The target is a YfiR family protein from Flavobacteriales.

Target sequence: MYNKFKISFLLGLVILFKSSITFSQMDPAKALKMKMKGMYLYQFAKNVYWPSDYNTGDFSVGIFGSKDLFNLLNTTFKDKVTGSQKIVWDFYETASDIKDCHLLFVCKEETNMISKVTKLIKQKTLLVTELADISNSSSSMINLLYVNSRLRYQLNKSESEKNNFKFKQKFADLAYSKI

Starting antibody Fv, with VH and VL each numbered sequentially: VH: QVQLVQSGAEVKKPGSSVKVSCKASGYTFTDYNIHWVRQAPGQGLEWIGYIYPDTGDTEYNQKFKDKATITADESTNTAYMELSSLRSEDTAVYYCAREENGVLYWGQGTLVTVSS VL: DIQMTQSPSTLSASVGDRVTITCSASSSNFLVHWYQQKPGKAPKLLIYTIEFLGSGVPARFSGSGSGTEFTLTISSLQPDDFATYYCHQEYRNRLTFGQGTKVEVK

The predicted pose of the binder on its target:
């Protein structure tokens, strides 16, 4: 009884210590990759002509698949705004948790769930994906990918316009590719 | 800890060549581009080109495409830049830099002096 | 073909001054970064993607801009801030730098 309790307490301490070390010693290169994804999501929010009913209240960005990305965005980007709207970051662990939001980022880990996600958001949300190529999904409106270690974005202008999301021309001109 | 350590200063005669090394440590060498940038004395920064070590893909500034050759050796985590047909105006500090999402993280620089 | 035009080329300032450096790009971009360089040292990241502070960069530094016009601001210049500053952008896999702005003691 006593030794079992001591062992459980020591294991709990080790787990807490590992968790603290892991969070405080995140690889700087990995942290920068997540910050760059956040920067792009922020630019996407700022470079779309949103329908008029999207211009009131907070601007909601959902993150599906990466708790680490959400935690970084929710701390590093907490004071960012688009126009007069405060940007609020939300995390979704499963597809069924997804709520109405302006912009939803489906992380690479959840690319197999895009078809289900599309049915849940029903053209109300700008869908941002992390596919090998945007053509791998007819529903993706913006796709993030790496090209020779550079984070780039691709646009599906026709799909976004079907959902009443129109890209600013300067932003569209900077895309890696468009379909 | 991420580091880029460059080879030491070189003094070269006109018409010769030089090969500058850039040894990477503290990260997966093949995951990131290595760029080369020069800075002539009292001048600004000038992009030369890059290599993506995973594929060996390179791109060059047109100004340097016949001057510089960029290579990488995965087995030693080292990038190289060779400058050919050196002239006095090639005297500069040459930097290697790891690129992450368009942002550069620099080595310490290598002074190449070309004089008779 | 990418042009980055930085102004001023040289700026004389005193400790405590507000310093503003501008950079103009020949084409619209948001992949615009700022570097600080001290004599004999490699450039050091200061601001990435227009407005985000690099790791360990003091809060007196800020970046702003959009389209083709970008600004680096030092709200209250400190002795450690006398250096040369470069803007930089990526466009279609090509990198370009501004000519640099030397901030020197008045």
């Amino acid at each position: 009884m006593y030794n079992k309790f001591k062992i459980s307490f020591l294991l709990g301490l080790v787990i807490l210590f590992k968790s603290s070390i892991t969070f405080s010693q995140m690889d700087p290169a990995k942290a920068l990759k997540m910050k760059m994804k956040g920067m792009y999501l922020y630019q996407f929010a700022k470079n779309v002509y949103w329908p008029s009913d999207y211009n009131t209240g907070d601007f909601s960005v959902g993150i599906f698949g990466s708790k680490d990305l959400f935690n970084l965005l929710n701390t590093t980007f907490k004071d960012k705004v688009t126009g007069s709207q405060k940007i609020v970051w939300d995390f979704y662990e499963t597809a069924s948790d997804i709520k109405d939001c302006h912009l939803l980022f489906v992380c690479k880990e959840e690319t197999n769930m895009i078809s289900k996600v599309t049915k849940l958001i029903k053209q109300k949300t700008l869908l941002v994906t992390e596919l090998a190529d945007i053509s791998n999904s007819s529903s993706s409106m913006i796709n993030l990918l790496y090209v020779n270690s550079r984070l780039r974005y691709q646009l599906n202008k026709s799909e976004s316009e079907k959902n009443n999301f129109k890209f600013k021309q300067k932003f569209a001109d900077l895309a890696y590719s468009k379909i | 800890q991420v580091q880029l350590v460059q080879s030491g200063a070189e003094v070269k005669k006109p018409g010769s060549s030089v090969k500058v090394s850039c040894k990477a440590s503290g990260y997966t060498f093949t995951d990131y581009n290595i760029h080369w940038v020069r800075q002539a004395p009292g001048q600004g920064l000038e992009w030369i080109g890059y290599i993506y070590p995973d594929t060996g893909d390179t791109e060059y500034n047109q100004k340097f495409k016949d001057k510089a050759t960029i290579t990488a050796d995965e087995s030693t985590n080292t990038a190289y830049m060779e400058l050919s047909s050196l002239r006095s105006e090639d005297t500069a500090v040459y930097y290697c830099a790891r690129e992450e999402n368009g942002v550069l993280y620099w080595g310490q620089g290598t002074l190449v002096t070309v004089s008779s | 073909d990418i042009q980055m035009t930085q102004s001023p080329s040289t700026l004389s300032a005193s400790v405590g001054d507000r310093v503003t450096i501008t950079c103009s790009a020949s084409s619209s971009n948001f992949l615009v970064h700022w570097y600080q360089q001290k004599p004999g040292k490699a450039p050091k990241l200061l601001i990435y993607t227009i407005e985000f502070l690099g790791s360990g960069v003091p809060a007196r530094f800020s970046g702003s801009g959009s389209g083709t016009e970008f600004t680096l601001t030092i709200s209250s210049l400190q002795p450690d801030d006398f250096a040369t500053y470069y803007c930089h952008q990526e466009y279609r896999n090509r990198l370009t730098f501004g000519q640099g702005t030397k901030v020197e003691v008045k």

All structures and binding effects here are computed rather than measured, and may be mistaken.

The first design carries VH N101L/VL Y91F. VH Asn101 touches target Met36 and hydrogen-bonds to the Leu151 backbone; VL Tyr91 rests on target Leu174. The predicted interaction about matches that of the starting Fv, which remains the working design. Phe91 keeps its contact, and Leu101 also reaches target Leu32, Lys33 and Tyr146, but lost hydrogen bonds may cancel this extra packing.

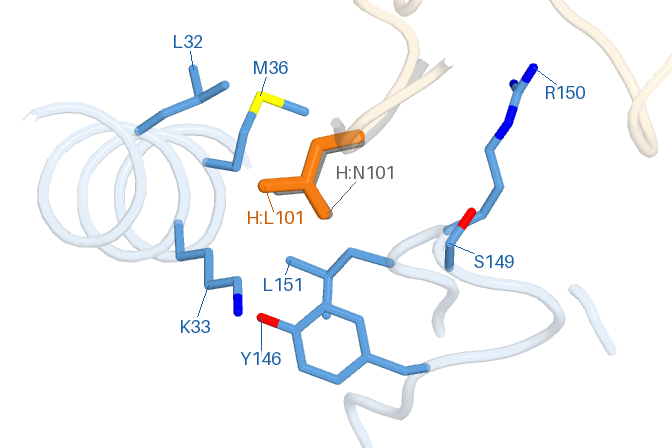
VH N101L near Met36 and Leu151, with the old side chain gray, the new one orange and target residues blue. These views use one predicted model apiece and draw its polar contacts as dashes; the text counts only contacts that most of the models share.

VL F52I replaces a ring lying against target Met39, Tyr42, Phe77 and Lys80. The prediction suggests little change in affinity, and the edit is not kept. Isoleucine retains Met39 and Phe77, perhaps the hydrophobic contacts that matter most here.

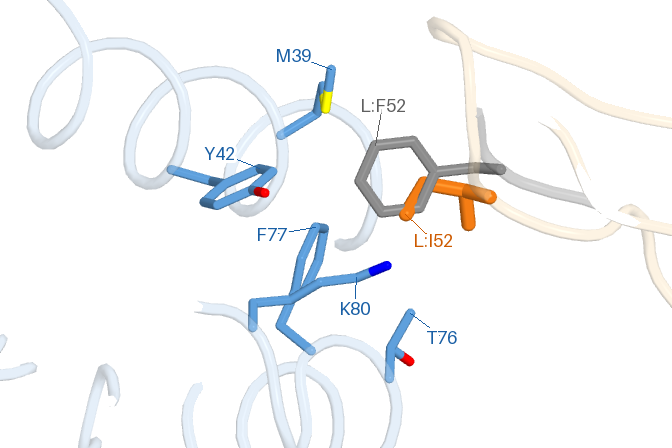
VL F52I near target Met39 and Phe77.

VL Y48E alters a framework residue touching target Lys35 and Met36. The predicted consequence is greatly weakened binding, so Tyr48 stays. No reliable pose emerges, but burying a carboxylate beside methionine may cost more than the nearby lysine repays.

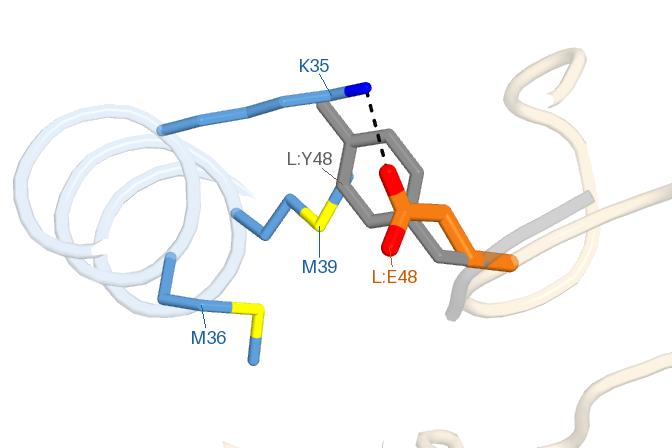
VL Y48E near target Lys35 and Met36.

In VL S28M/F30S, the original serine touches target Lys170, while the phenylalanine sits among target Met39, Tyr40, Gln43, Tyr153 and Leu174. Much predicted affinity is lost, and both edits are dropped. The binder cannot be placed with confidence. Removing the ring from its largely hydrophobic site is a plausible cause, though Met28 may contribute.

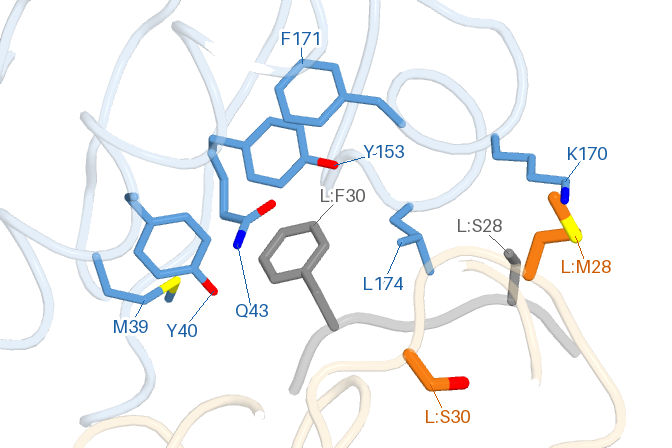
VL S28M/F30S laid onto the earlier pose, near target Tyr40, Tyr153 and Lys170.

VL F30Y/F52L changes the rings facing target Tyr40 and Phe77, respectively. Modelled binding seems far weaker than for the working design, which stands. No dependable pose is found. Since position 52 accepts isoleucine, suspicion falls on the added hydroxyl at 30, although neither edit is tested alone.

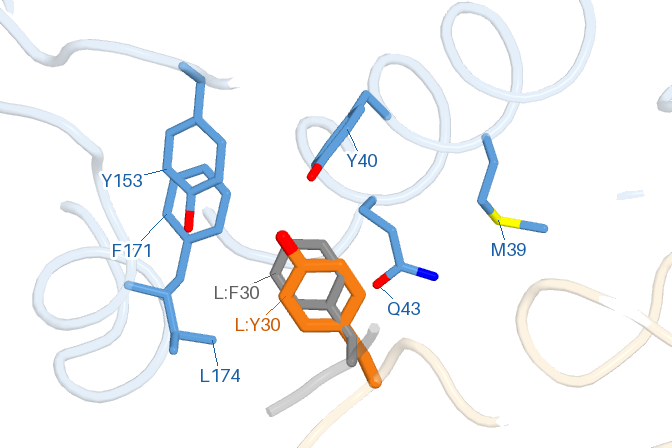
VL F30Y near target Tyr40, Gln43 and Tyr153.

VL Y48V/R92K replaces the tyrosine against target Lys35 and Met36 and an arginine grazing target Asp173 and Ala175. This binder is predicted to engage more tightly and becomes the working design. Val48 only brushes target Leu32 and Met36, and Lys92 brushes Asp173. The VH Asp31 backbone gains a hydrogen bond to target Ser149, while VH Asn33 and His35 lose theirs. These contacts do not readily explain the gain.

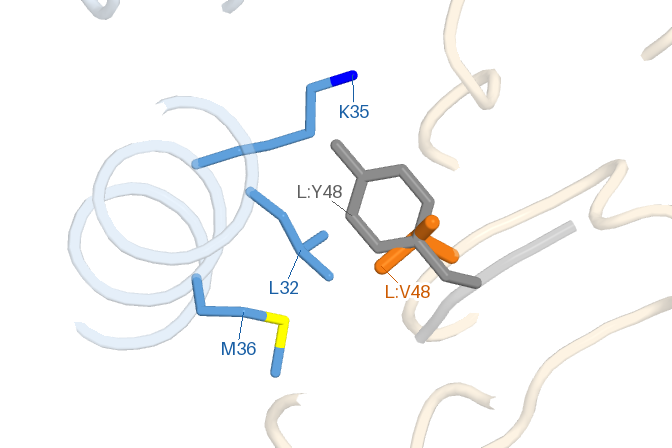
VL Y48V near target Leu32 and Met36.

VH T55N edits a CDR-H2 residue with no steady target contact. Carrying it, the binder forms a stronger predicted interaction, and the edit is kept. Asn55 just reaches target Asn148, and VH Tyr50 takes over from VL Asn93 in packing against target Arg150, so the benefit may be indirect.

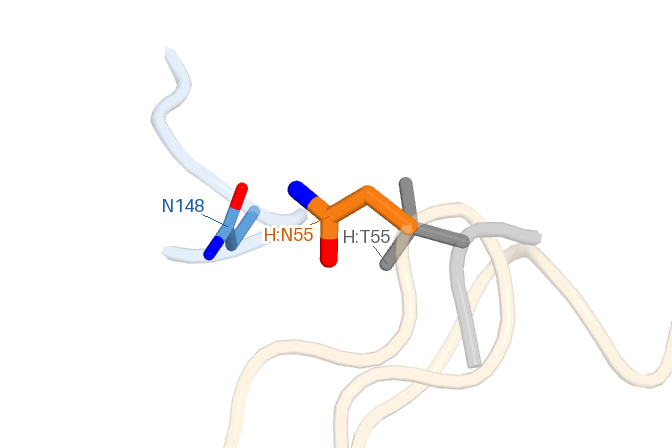
VH T55N near target Asn148.

VL F30L replaces the ring now touching target Tyr40, Gln43, Tyr153, Phe171 and Leu174. The prediction flags a possible affinity loss, and Phe30 stays. Leucine keeps only Gln43, suggesting that hydrophobicity is not enough: this aromatic-rich site seems to need phenylalanine's reach and flat face.

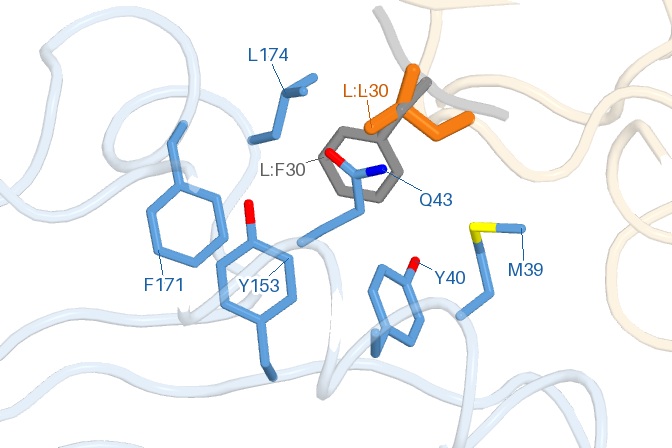
VL F30L near target Tyr40, Gln43 and Phe171.

VH N101D/G102D changes CDR-H3, where the asparagine touches target Met36 and the glycine has no lasting contact. The computed consequence is strengthened binding, and both edits carry forward. Asp101 forms a salt bridge with target Lys33 and a backbone-to-backbone hydrogen bond with Ser149; Asp102 pairs with target Arg152. Complementing these positive charges probably explains the gain.

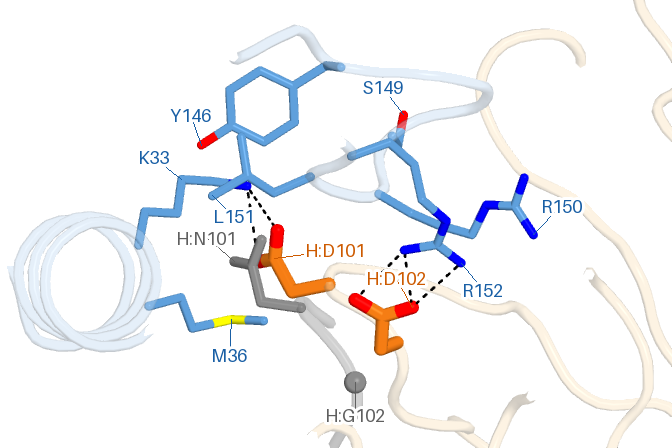
VH N101D/G102D near target Lys33, Ser149 and Arg152.

VH D31Q/VL F30H alters an aspartate whose backbone bonds to target Ser149 and the ring against target Met39, Tyr40 and Gln43. Predicted affinity falls sharply as a result, and neither edit is kept. The pose is uncertain, but a smaller, polar ring plausibly suits this site poorly, in line with the other designs that replace VL Phe30.

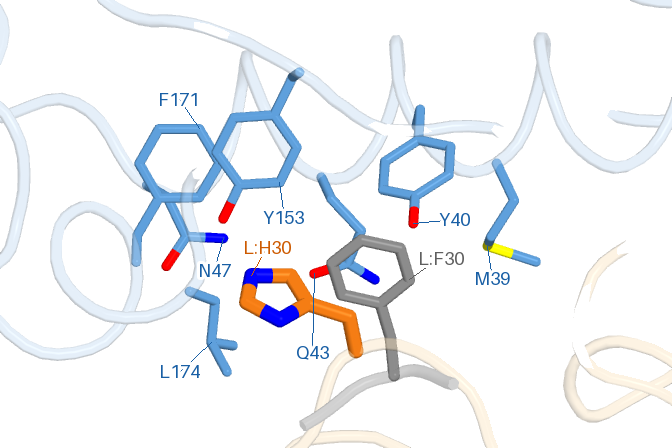
VL F30H near target Met39, Tyr40 and Gln43.

VH E99D/VL F52L shortens an acid paired with target Arg150 and replaces the ring on target Lys35, Met39 and Phe77. Computed binding strength seems level with the working design, which is retained. Asp99 touches Arg150 without a salt bridge, and Leu52 shifts to target Leu32, Lys35 and Met36. New packing may offset the losses, so contact with Phe77 appears replaceable.

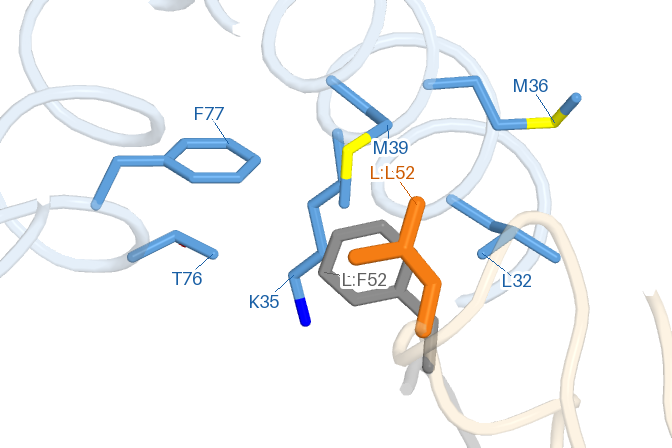
VL F52L near target Leu32, Lys35 and Met36.

VL K92T replaces a lysine that only skims target Asp173. The binder is expected to engage about as tightly as before, and Lys92 stays. Threonine makes the same glancing contact, suggesting a peripheral position where positive charge adds little.

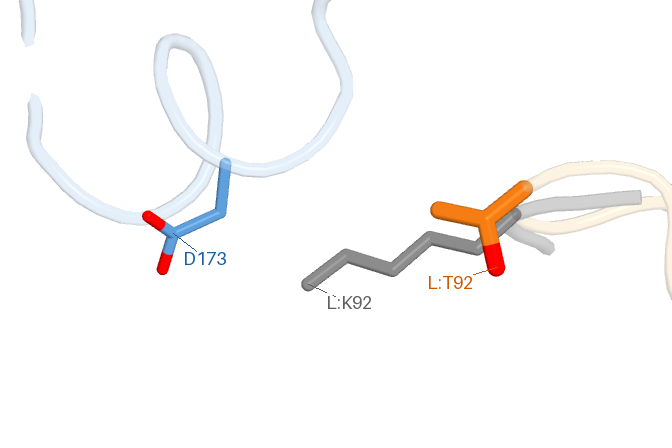
VL K92T near target Asp173.

In VH D31N/D101E, both original aspartates bond through their backbones to target Ser149, and Asp101 also touches target Met36 and pairs with Lys33. The modelled interaction is weaker than that of the working design, so the edits are dropped. Asn31 keeps its bond. Glu101 hydrogen-bonds to target Tyr146 but loses the salt bridge and backbone bond, suggesting that extra length misplaces the charge.

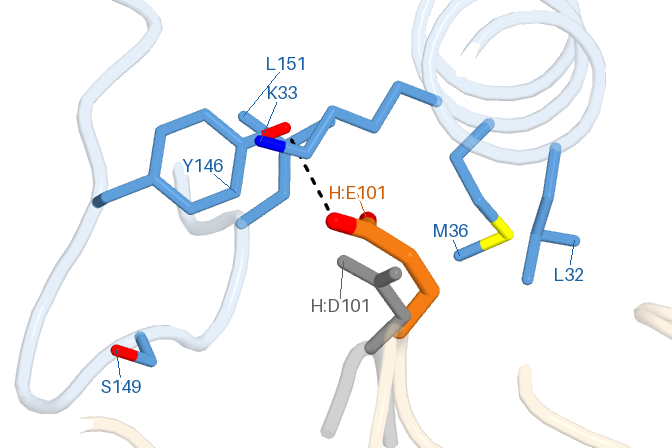
VH D101E near target Lys33, Tyr146 and Ser149.

VL E90D/N93D edits CDR-L3, where the glutamate pairs with target Arg150 and Arg152 and the asparagine hydrogen-bonds to Arg150. The prediction flags a possible affinity gain, and both edits join the working design. Asp90 keeps its partners, while Asp93 forms a salt bridge with Arg150. The added charge may help, as may the shorter acid's fit.

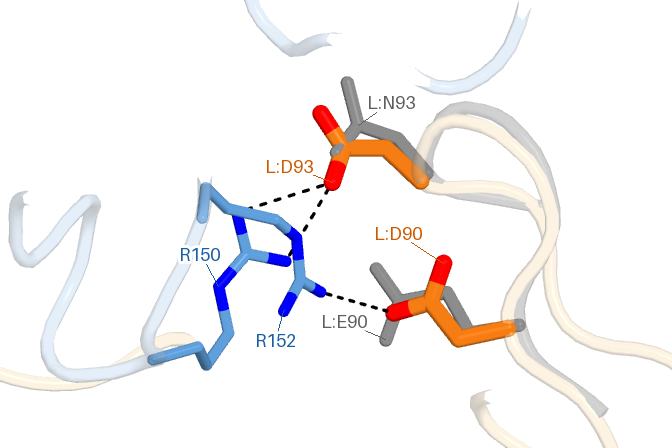
VL E90D/N93D near target Arg150 and Arg152.

VH E100P/VL D90E replaces a glutamate grazing target Lys33 and Ser149 and lengthens the acid paired with target Arg150 and Arg152. The predicted consequence is much weaker binding, and neither edit is kept. Glu90 retains the salt bridges, Pro100 touches target Leu32, and contacts around target Asn148 and Ser149 rearrange. Proline may distort CDR-H3, though its effect is not isolated.

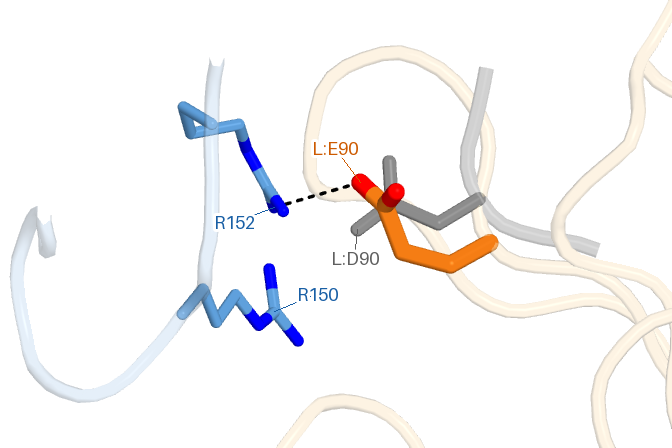
VL D90E near target Arg150 and Arg152.

VH Y52H/VL F52W changes a tyrosine against target Asn148 and a phenylalanine against target Lys35, Met39 and Phe77. Predicted affinity is lost as a result, and the working design stands. Histidine adds a hydrogen bond to Asn148, while tryptophan trades target Met39 for Thr76. Either the bulkier VL ring or the smaller VH ring may fit less well.

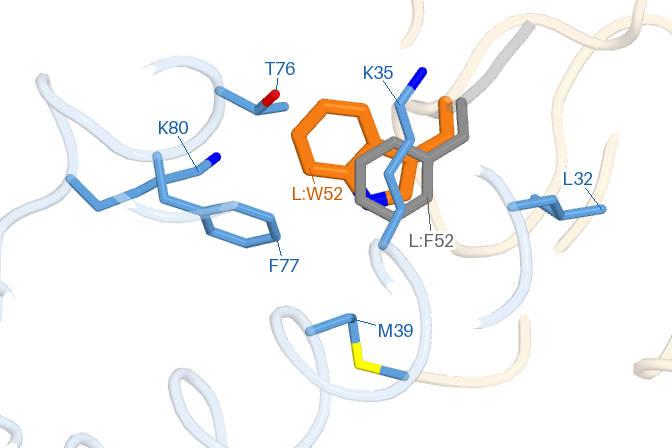
VL F52W near target Met39, Thr76 and Phe77.

VH D102G removes a side chain paired with target Arg152. Modelled binding seems far weaker than for the working design, so Asp102 stays. Glycine makes no stable contact, and VH Asn33 loses its hold on target Asn148. This single reversion isolates the value of Asp102, which probably lies in its salt bridge and perhaps in a less flexible loop.

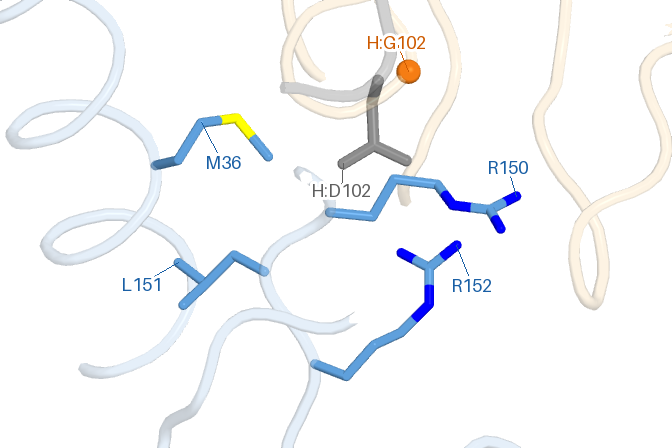
VH D102G near target Arg150 and Arg152.

The best design overall carries VH T55N/N101D/G102D and VL Y48V/E90D/R92K/N93D. It is predicted to bind far better than the starting Fv, through a confidently modelled interface.

Final sequence: VH: QVQLVQSGAEVKKPGSSVKVSCKASGYTFTDYNIHWVRQAPGQGLEWIGYIYPDNGDTEYNQKFKDKATITADESTNTAYMELSSLRSEDTAVYYCAREEDDVLYWGQGTLVTVSS VL: DIQMTQSPSTLSASVGDRVTITCSASSSNFLVHWYQQKPGKAPKLLIVTIEFLGSGVPARFSGSGSGTEFTLTISSLQPDDFATYYCHQDYKDRLTFGQGTKVEVK

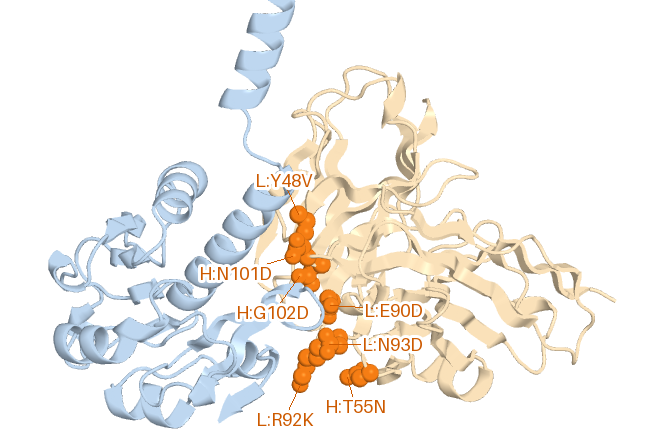
The final complex, with the target pale blue, the binder pale orange and side chains that differ from the start as orange spheres.

For this target, the predictions favor well-placed acids alongside aromatic packing. VH Glu99 and VL Asp90 and Asp93 meet target Arg150; VH Asp102 and VL Asp90 meet target Arg152; and VH Asp101 meets target Lys33. Aspartate at VH 102 has the clearest individual support. VH residues 31–33 and Tyr52 add hydrogen bonds and packing at target Asn148 and Ser149.

The predictions also favor phenylalanine at VL 30, against target Tyr40 and Gln43, and a medium-sized hydrophobic residue at VL 52, whereas VL 92 appears tolerant. They disfavor replacing VL Phe30, glutamate at VL 48 and glycine at VH 102. On the weaker evidence of paired edits, they also argue against proline at VH 100, glutamate at VH 101 and tryptophan at VL 52.